# Changing a minibinder against a thioesterase domain-containing protein

The target is a thioesterase domain-containing protein.

Target sequence: MTPLEKINSLKMPFAELKGVGFTEASADRVVAQMLVRADLCTLHHTIHGGAVMALADSVGAAATVINLPEDAKGTTTVESKTNFIGGAREGTVVTAIATPVHRGRRTQVWQTRIETEDGKLVAIVTQTQLVL

Starting binder: GMSSKEALKLIKKLLKELKKAAKKKDVDALLKIAETIIKEFGGLVALKGMPQILDKNKKKIKKKGANNASIKFLTGMSRATLRMLKKIYKNAQ

The two are predicted to dock like this:
């Protein structure tokens, strides 16, 4: 089973609710895309900060799962910090790119860049996952 | 549904049609391309919400007429979603 197949076999109800599509996965990189729907936007047809945070959370969790030690039972998020840099308009697709900062036995730290289609930075998210 | 090979063939066809429609500022063709994406791929989680976005823009065009902003929006949305679909199907099989 490839890393991407493993991620796609996960039952991630909130990722499905948001419409998150995983496009690449390896030990060192997980990429997903999401259409910026109206119900993911703030008052000005721009992606809501909460939707940005939720996208990063899903991608970072998926990255952690494919990097879990063999004896681990799962993962949970214990910290997530978002720097909001720019916006993304309704009807566009954003790309989330998670890369590792730390992959330990008890914790993993992932950094996720969220970008517009033309490469403009929307946010940088750093999240700490506890290995259970 | 379609095989990944059939999906990729259709996606590539739609990208070519999109480029042509955008150059001609052919709003009806742009709308038909968006509708085809929804018809053929709308069952995918990744396209959740696209029908609602298209319906909203159809209503704007009916009320105010099509303009360069409408053409840019329809082209951009269809291109972004087709590129996303291409990556999904390319990496699935």
């Amino acid at each position: 089973m490839t890393p991407l197949e493993k991620i796609n076999s996960l039952k991630m109800p909130f990722a499905e609710l948001k419409g998150v599509g995983f496009t690449e996965a390896s030990a060192d990189r997980v990429v997903a895309q999401m259409l910026v729907r109206a119900d993911l936007c703030t008052l000005h047809h721009t992606i809501h900060g909460g939707a940005v945070m939720a996208l990063a959370d899903s991608v970072g969790a998926a990255a952690t799962v494919i990097n879990l030690p063999e004896d681990a039972k799962g993962t949970t998020t214990v910290e997530s910090k978002t720097n909001f840099i720019g916006g993304a308009r309704e009807g566009t697709v954003v790309t989330a790119i998670a890369t590792p900062v730390h992959r330990g036995r008890r914790t993993q730290v992932w950094q996720t860049r969220i970008e517009t289609e033309d490469g403009k930075l929307v946010a940088i998210v750093t999240q700490t996952q506890l290995v259970l | 549904g379609m095989s990944s090979k059939e999906a990729l063939k259709l996606i590539k066809k739609l990208l070519k049609e999109l480029k042509k429609a955008a150059k001609k500022k052919d709003v009806d063709a742009l709308l038909k391309i968006a509708e085809t994406i929804i018809k053929e791929f709308g069952g995918l989680v990744a396209l959740k919400g696209m029908p609602q976005i298209l319906d909203k823009n159809k209503k704007k065009i009916k009320k105010k007429g099509a303009n360069n902003a409408s053409i840019k929006f329809l082209t951009g949305m269809s291109r972004a979603t087709l590129r996303m679909l291409k990556k999904i199907y390319k990496n699935a099989q």

All structures and outcomes here are computational predictions, untested by experiment.

## 1. S78V + A80Q

Both changes lie in the binder's fourth helix, where Ala80 rests on target Val93 and Ser78 has no steady partner. The candidate ranks worse than the start, which remains the working design. It cannot be placed reliably on the target, so contacts offer no explanation.

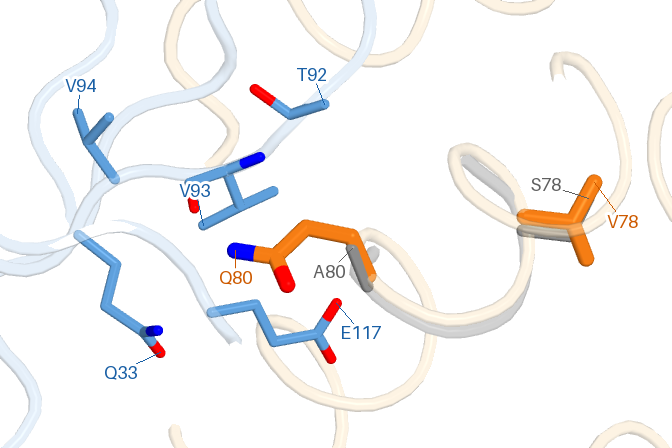
S78V + A80Q overlaid on the earlier pose near target Thr92, Val93 and Glu117, with old side chains gray, new ones orange and target residues blue. Here and below, any dashes link polar atoms that lie close in one sampled model; the discussion ignores those that don't recur across predictions.

## 2. G49Q + A80R + K87R

Binder loop residue Gly49 grazes target Arg37, while Ala80 and Lys87 meet target Val93 and Thr23. Predicted binding is weaker, and the changes are dropped. No dependable complex emerges. Three larger side chains may crowd the interface, but none can be singled out.

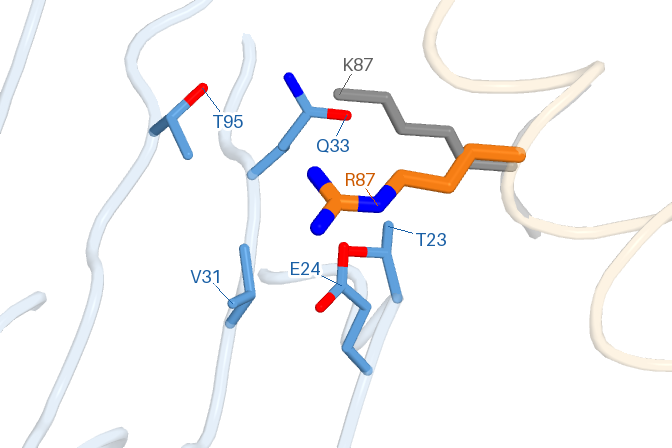
K87R overlaid on the earlier pose near target Thr23, Glu24 and Gln33.

## 3. A80Q + T81V

Binder Ala80 sits on target Val93, and its neighbor Thr81 lightly touches target Leu35 and Val93. This pair ranks far better and becomes the working design.

Gln80 lies against target Thr92, Val93 and Glu117 and hydrogen-bonds to the Val93 backbone, while Val81 makes the same faint contacts as threonine. Among other gains, binder Arg79 forms a salt bridge with target Glu117. Glutamine's reach and amide group plausibly help, but candidate 1 also carries it, so the accompanying change seems to matter.

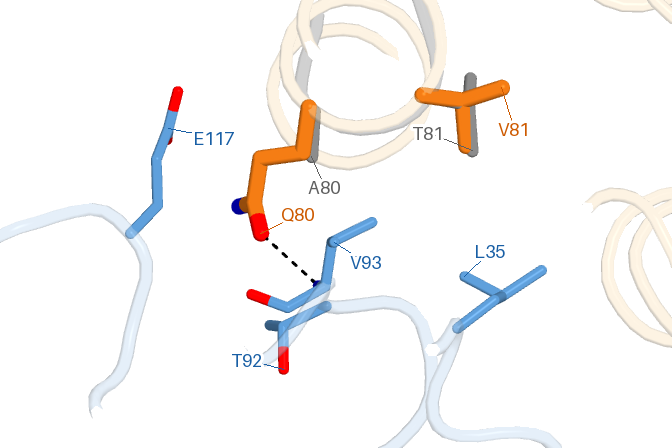
A80Q + T81V beside target Leu35, Thr92, Val93 and Glu117.

## 4. S4K + V45P + N67T

Val45, in a binder loop, contacts target Glu16 and Gly19. Binder Ser4 and Asn67 make no lasting target contact. The set is predicted to be advantageous and is kept.

Pro45 retains only the Glu16 contact, and the other two positions stay unengaged. A close approach between binder Lys48 and target Arg37, both positive, disappears. Less repulsion, or a loop stiffened by proline, could explain the gain.

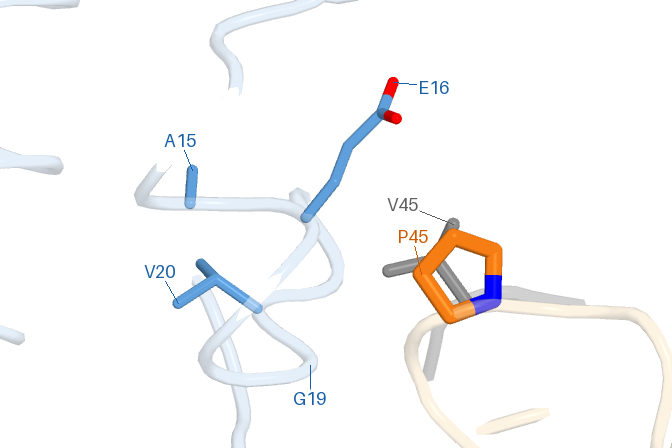
V45P beside target Glu16 and Gly19.

## 5. P45K + M84R + N91E

Binder Pro45 touches target Glu16. In the fourth helix, Met84 lies on target Gln33 and Val93, and Asn91 meets target Leu4 and hydrogen-bonds to the Thr23 backbone. Predicted binding is much weaker, so the working design stands.

The binder's placement becomes uncertain. Arginine may suit the nonpolar Val93 poorly, and glutamate lacks asparagine's side-chain hydrogen-bond donor.

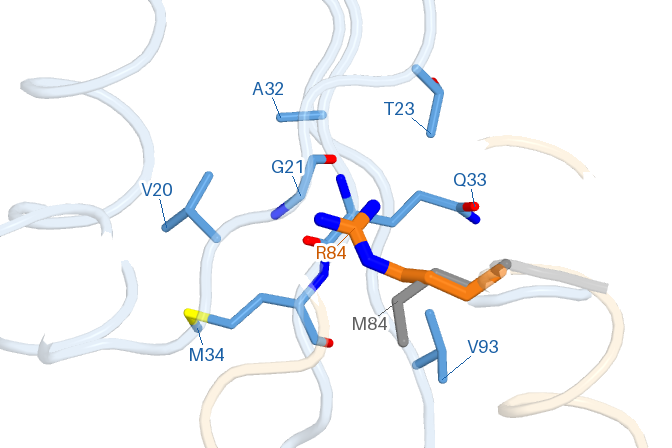
M84R overlaid on the earlier pose near target Gly21, Gln33 and Val93.

## 6. K87H + N91W + Q93Y

Near the binder's C-terminus, Lys87 contacts target Thr23, Asn91 engages target Leu4 and the Thr23 backbone, and Gln93 brushes target Glu5. The candidate ranks far worse and is set aside.

His87 keeps the Thr23 contact and adds a hydrogen bond to target Gln33. However, Trp91 only skims its partners, and Tyr93 has none. Losing the backbone hydrogen bond is a likely cost.

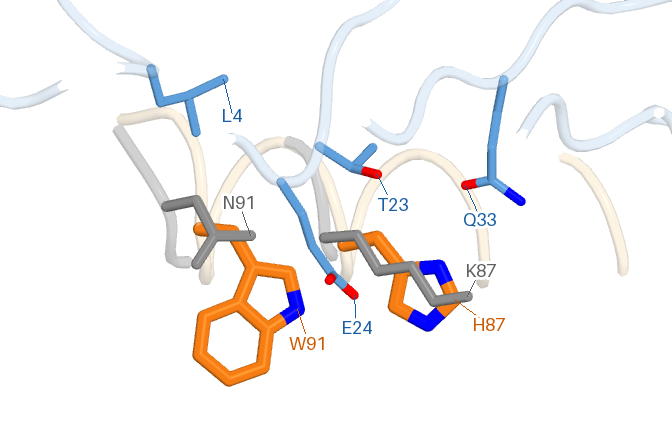
K87H + N91W beside target Leu4, Thr23 and Gln33.

## 7. D28K + F73A + G76N

Phe73, in the binder's fourth helix, leans on target Gly91. Binder Asp28 and Gly76 have no regular target partner. Predicted binding is stronger, and all three changes carry forward.

None of the new residues holds a target contact, although binder Ile53 now reaches Gly91. Removing the bulky ring may let the helices settle differently, but the contacts explain little.

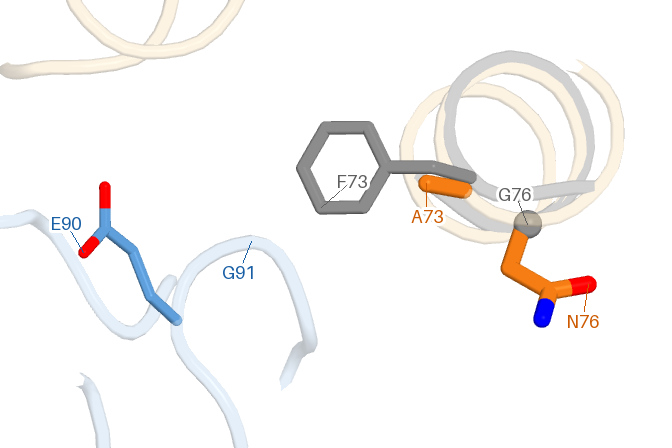
F73A + G76N near target Glu90 and Gly91.

## 8. K48A + I53L + K87T

Binder Lys48 and Lys87 lie against target Arg37 and Thr23, respectively. Ile53, in the third helix, meets target Leu35, Glu90 and Gly91. The combination is predicted to be damaging and is not kept.

Leu53 adds contacts with target Arg37 and Ala38, and Thr87 still meets Thr23, but Ala48 hardly reaches the target. Shortening residue 48 may cost more than the added contacts return.

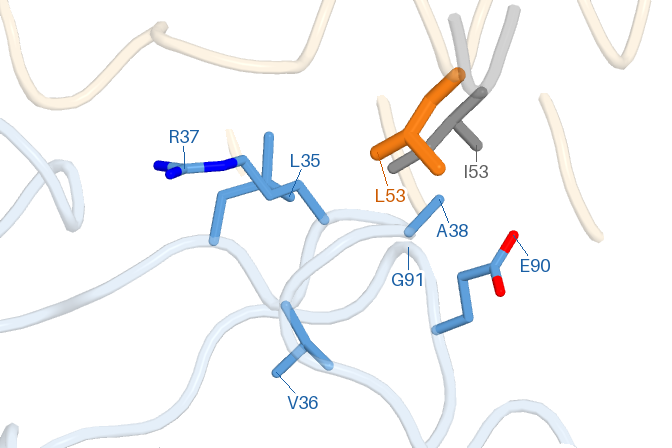
I53L beside target Leu35, Arg37, Ala38, Glu90 and Gly91.

## 9. I53N + M77T + Q80L

Binder Ile53 spans target Leu35, Glu90 and Gly91. Met77 also touches that glycine, and Gln80 bonds to the target's Val93 backbone. This candidate ranks far below the working design and is discarded.

No trustworthy pose results. Leucine cannot make glutamine's side-chain hydrogen bond, and the polar replacements at 53 and 77 may pack less well.

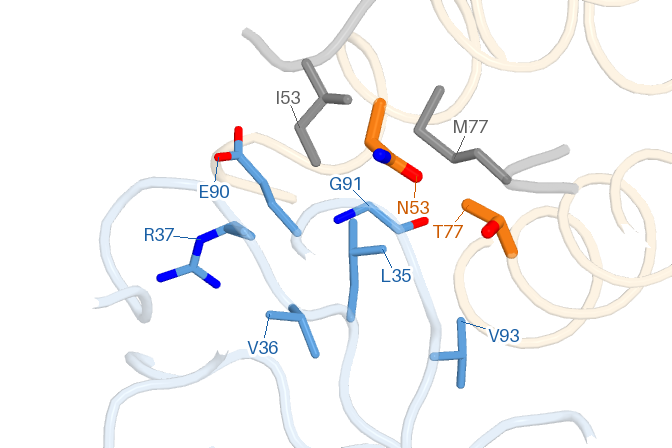
I53N + M77T near target Leu35, Glu90 and Gly91.

## 10. K48L + M50G + M77L

Binder Lys48, Met50 and Met77 contact target Arg37, Leu35 and Gly91, respectively. Predicted binding weakens sharply, leaving the working design unchanged.

The binder finds no clear position. Glycine removes a nonpolar side chain and could loosen the third helix, though either leucine might also contribute.

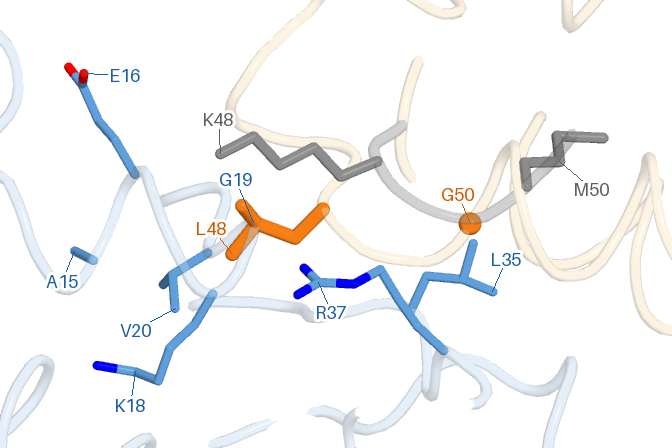
K48L + M50G overlaid on the earlier pose near target Glu16, Leu35 and Arg37.

## 11. K48H + I53K + N91Q

Binder Lys48 touches target Arg37, Ile53 covers the target's Leu35, Glu90 and Gly91, and Asn91 bonds to its Thr23 backbone. These changes are predicted to be highly damaging and are dropped.

The modelled complex is too uncertain to read. Lysine at 53 might be repelled by Arg37, and the longer glutamine might misalign the backbone bond.

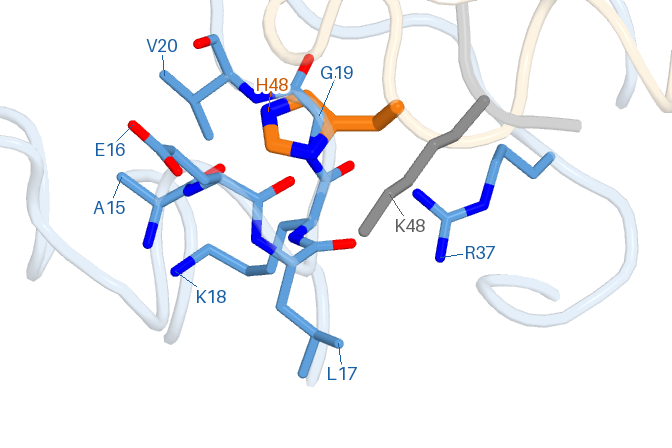
K48H overlaid on the earlier pose near target Leu17 and Arg37.

## 12. P45K + Q80A + V81T

Binder Pro45 meets target Glu16, Gln80 engages target Thr92, Val93 and Glu117, and Val81 grazes target Leu35 and Val93. The candidate ranks much worse and is not adopted.

It has no reliable placement. Undoing candidate 3 is a plausible cause, but lysine at 45, also present in candidate 5, may share the blame.

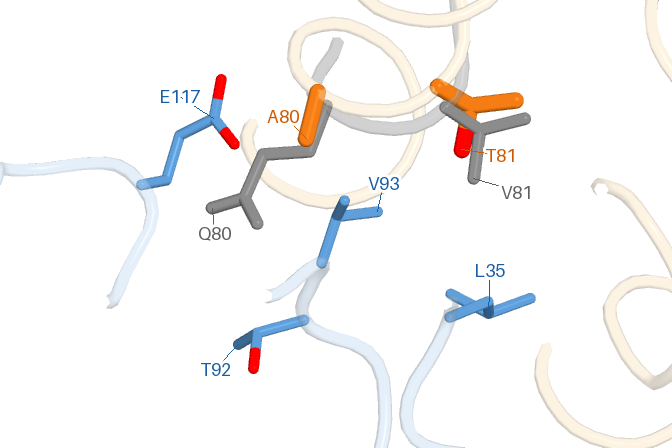
Q80A + V81T near target Leu35, Thr92, Val93 and Glu117.

## 13. A34G + I53V + S78V

Binder Ile53 rests on target Leu35, Glu90 and Gly91, while Ala34 and Ser78, in the second and fourth helices, lack steady partners. Predicted binding is stronger, making this the working design.

Val53 now contacts target Arg37, and Gly34 and Val78 remain unengaged. Binder Lys48 trades packing against Arg37 for a hydrogen bond from its own backbone. Binder Val81 takes over from Met50 at target Leu35, and Asn91 packs against target Thr23. The smaller residue at 53 may permit this rearrangement. Val78, also in candidate 1, appears at least tolerated here.

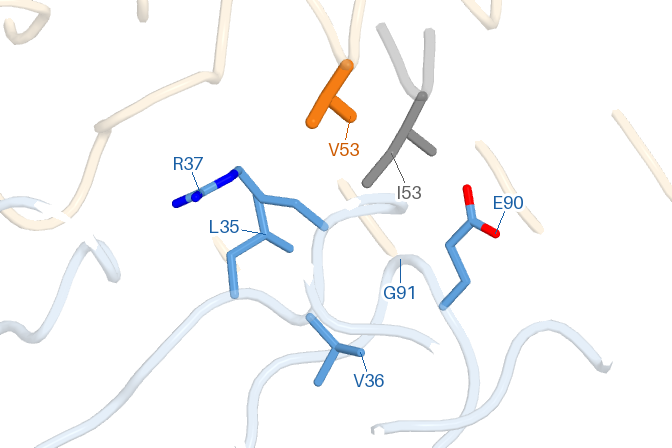
I53V beside target Leu35, Arg37, Glu90 and Gly91.

## 14. T67N + Q80A + M84Y

Binder Gln80 bonds to the target's Val93 backbone, Met84 lies on target Gln33 and Val93, and loop residue Thr67 has no steady partner. The result ranks far worse and is dropped.

Ala80 still touches Val93, and its backbone bonds to target Gln33, but the Val93 hydrogen bond is gone. Tyr84 meets target Gly21, Thr23 and Gln33, while Asn67 stays unengaged. The binder also loses its backbone bond to target Arg37 and its Met77 contact, suggesting a shift into a less favorable position.

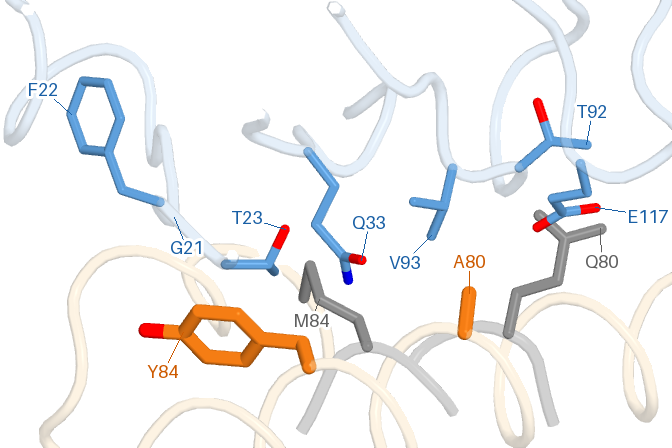
Q80A + M84Y beside target Gly21, Thr23, Gln33 and Val93.

## 15. A46L + K48Q + V81E

In the binder loop, Ala46 skims target Gly19 through Gly21, and Lys48 engages target Leu17 and Arg37. Binder Val81 sits on target Leu35. Predicted binding is far weaker, and the working design stays.

No convincing pose is found. A charge beside Leu35 is probably costly, and the loop may lack room for leucine.

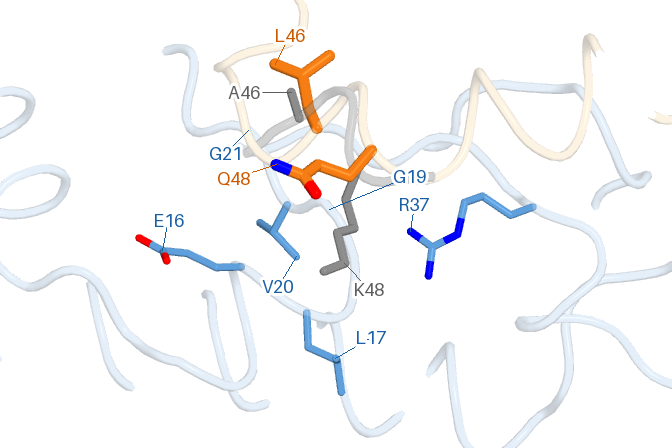
A46L + K48Q overlaid on the earlier pose near target Leu17, Gly19, Val20 and Arg37.

## 16. P45Y + K48Y + N76Y

Binder Pro45 touches target Glu16, Lys48 meets target Leu17 and Arg37, and Asn76 has no lasting contact. The tyrosines are predicted to be very damaging and are not kept.

The binding geometry is unresolved. Two large rings might distort the loop that bonds to Arg37.

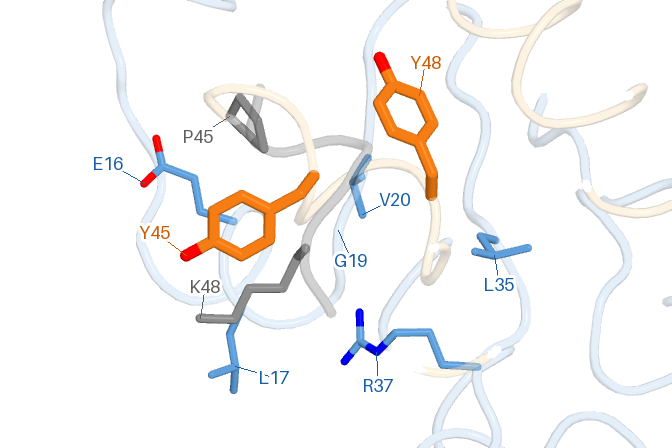
P45Y + K48Y overlaid on the earlier pose near target Glu16, Leu17 and Arg37.

## What the predictions favor

Candidate 13 is the best design overall, ranking far above the start with a confidently predicted interface. It carries S4K + D28K + A34G + V45P + I53V + N67T + F73A + G76N + S78V + A80Q + T81V.

Final binder: GMSKKEALKLIKKLLKELKKAAKKKDVKALLKIGETIIKEFGGLPALKGMPQVLDKNKKKIKKKGATNASIKALTNMVRQVLRMLKKIYKNAQ

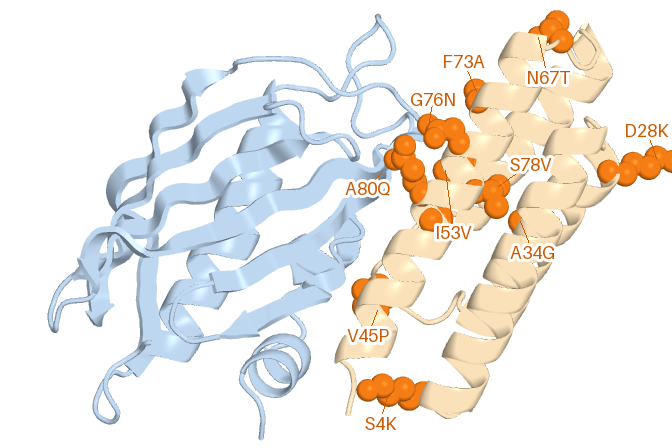
The final complex, with the target pale blue, the binder pale orange and side chains that differ from the start as orange spheres.

Because changes always come in groups, preferences at single positions are inferences. The predictions favor an interface carried mainly by the binder's fourth helix. Its amide side chains, Gln80 and Asn91, hydrogen-bond to the target backbone at Val93 and Thr23. Its nonpolar Met77, Val81 and Met84 cover target Gly91, Leu35 and Val93, and its Lys87 rests on target Thr23.

Around these contacts, positive binder residues Lys56 and Arg83 pair with target Glu90 and Glu117, although neither position is varied. The favored design also places a compact Val53 against target Arg37, Pro45 against target Glu16, and Lys48 against target Leu17.

Every candidate that replaces binder Lys48, Met77, Gln80, Met84 or Asn91 ranks worse. The predictions therefore favor keeping these residues, avoiding charge at binder positions 53, 81 and 84, and adding no bulk to the loop at 45 to 49.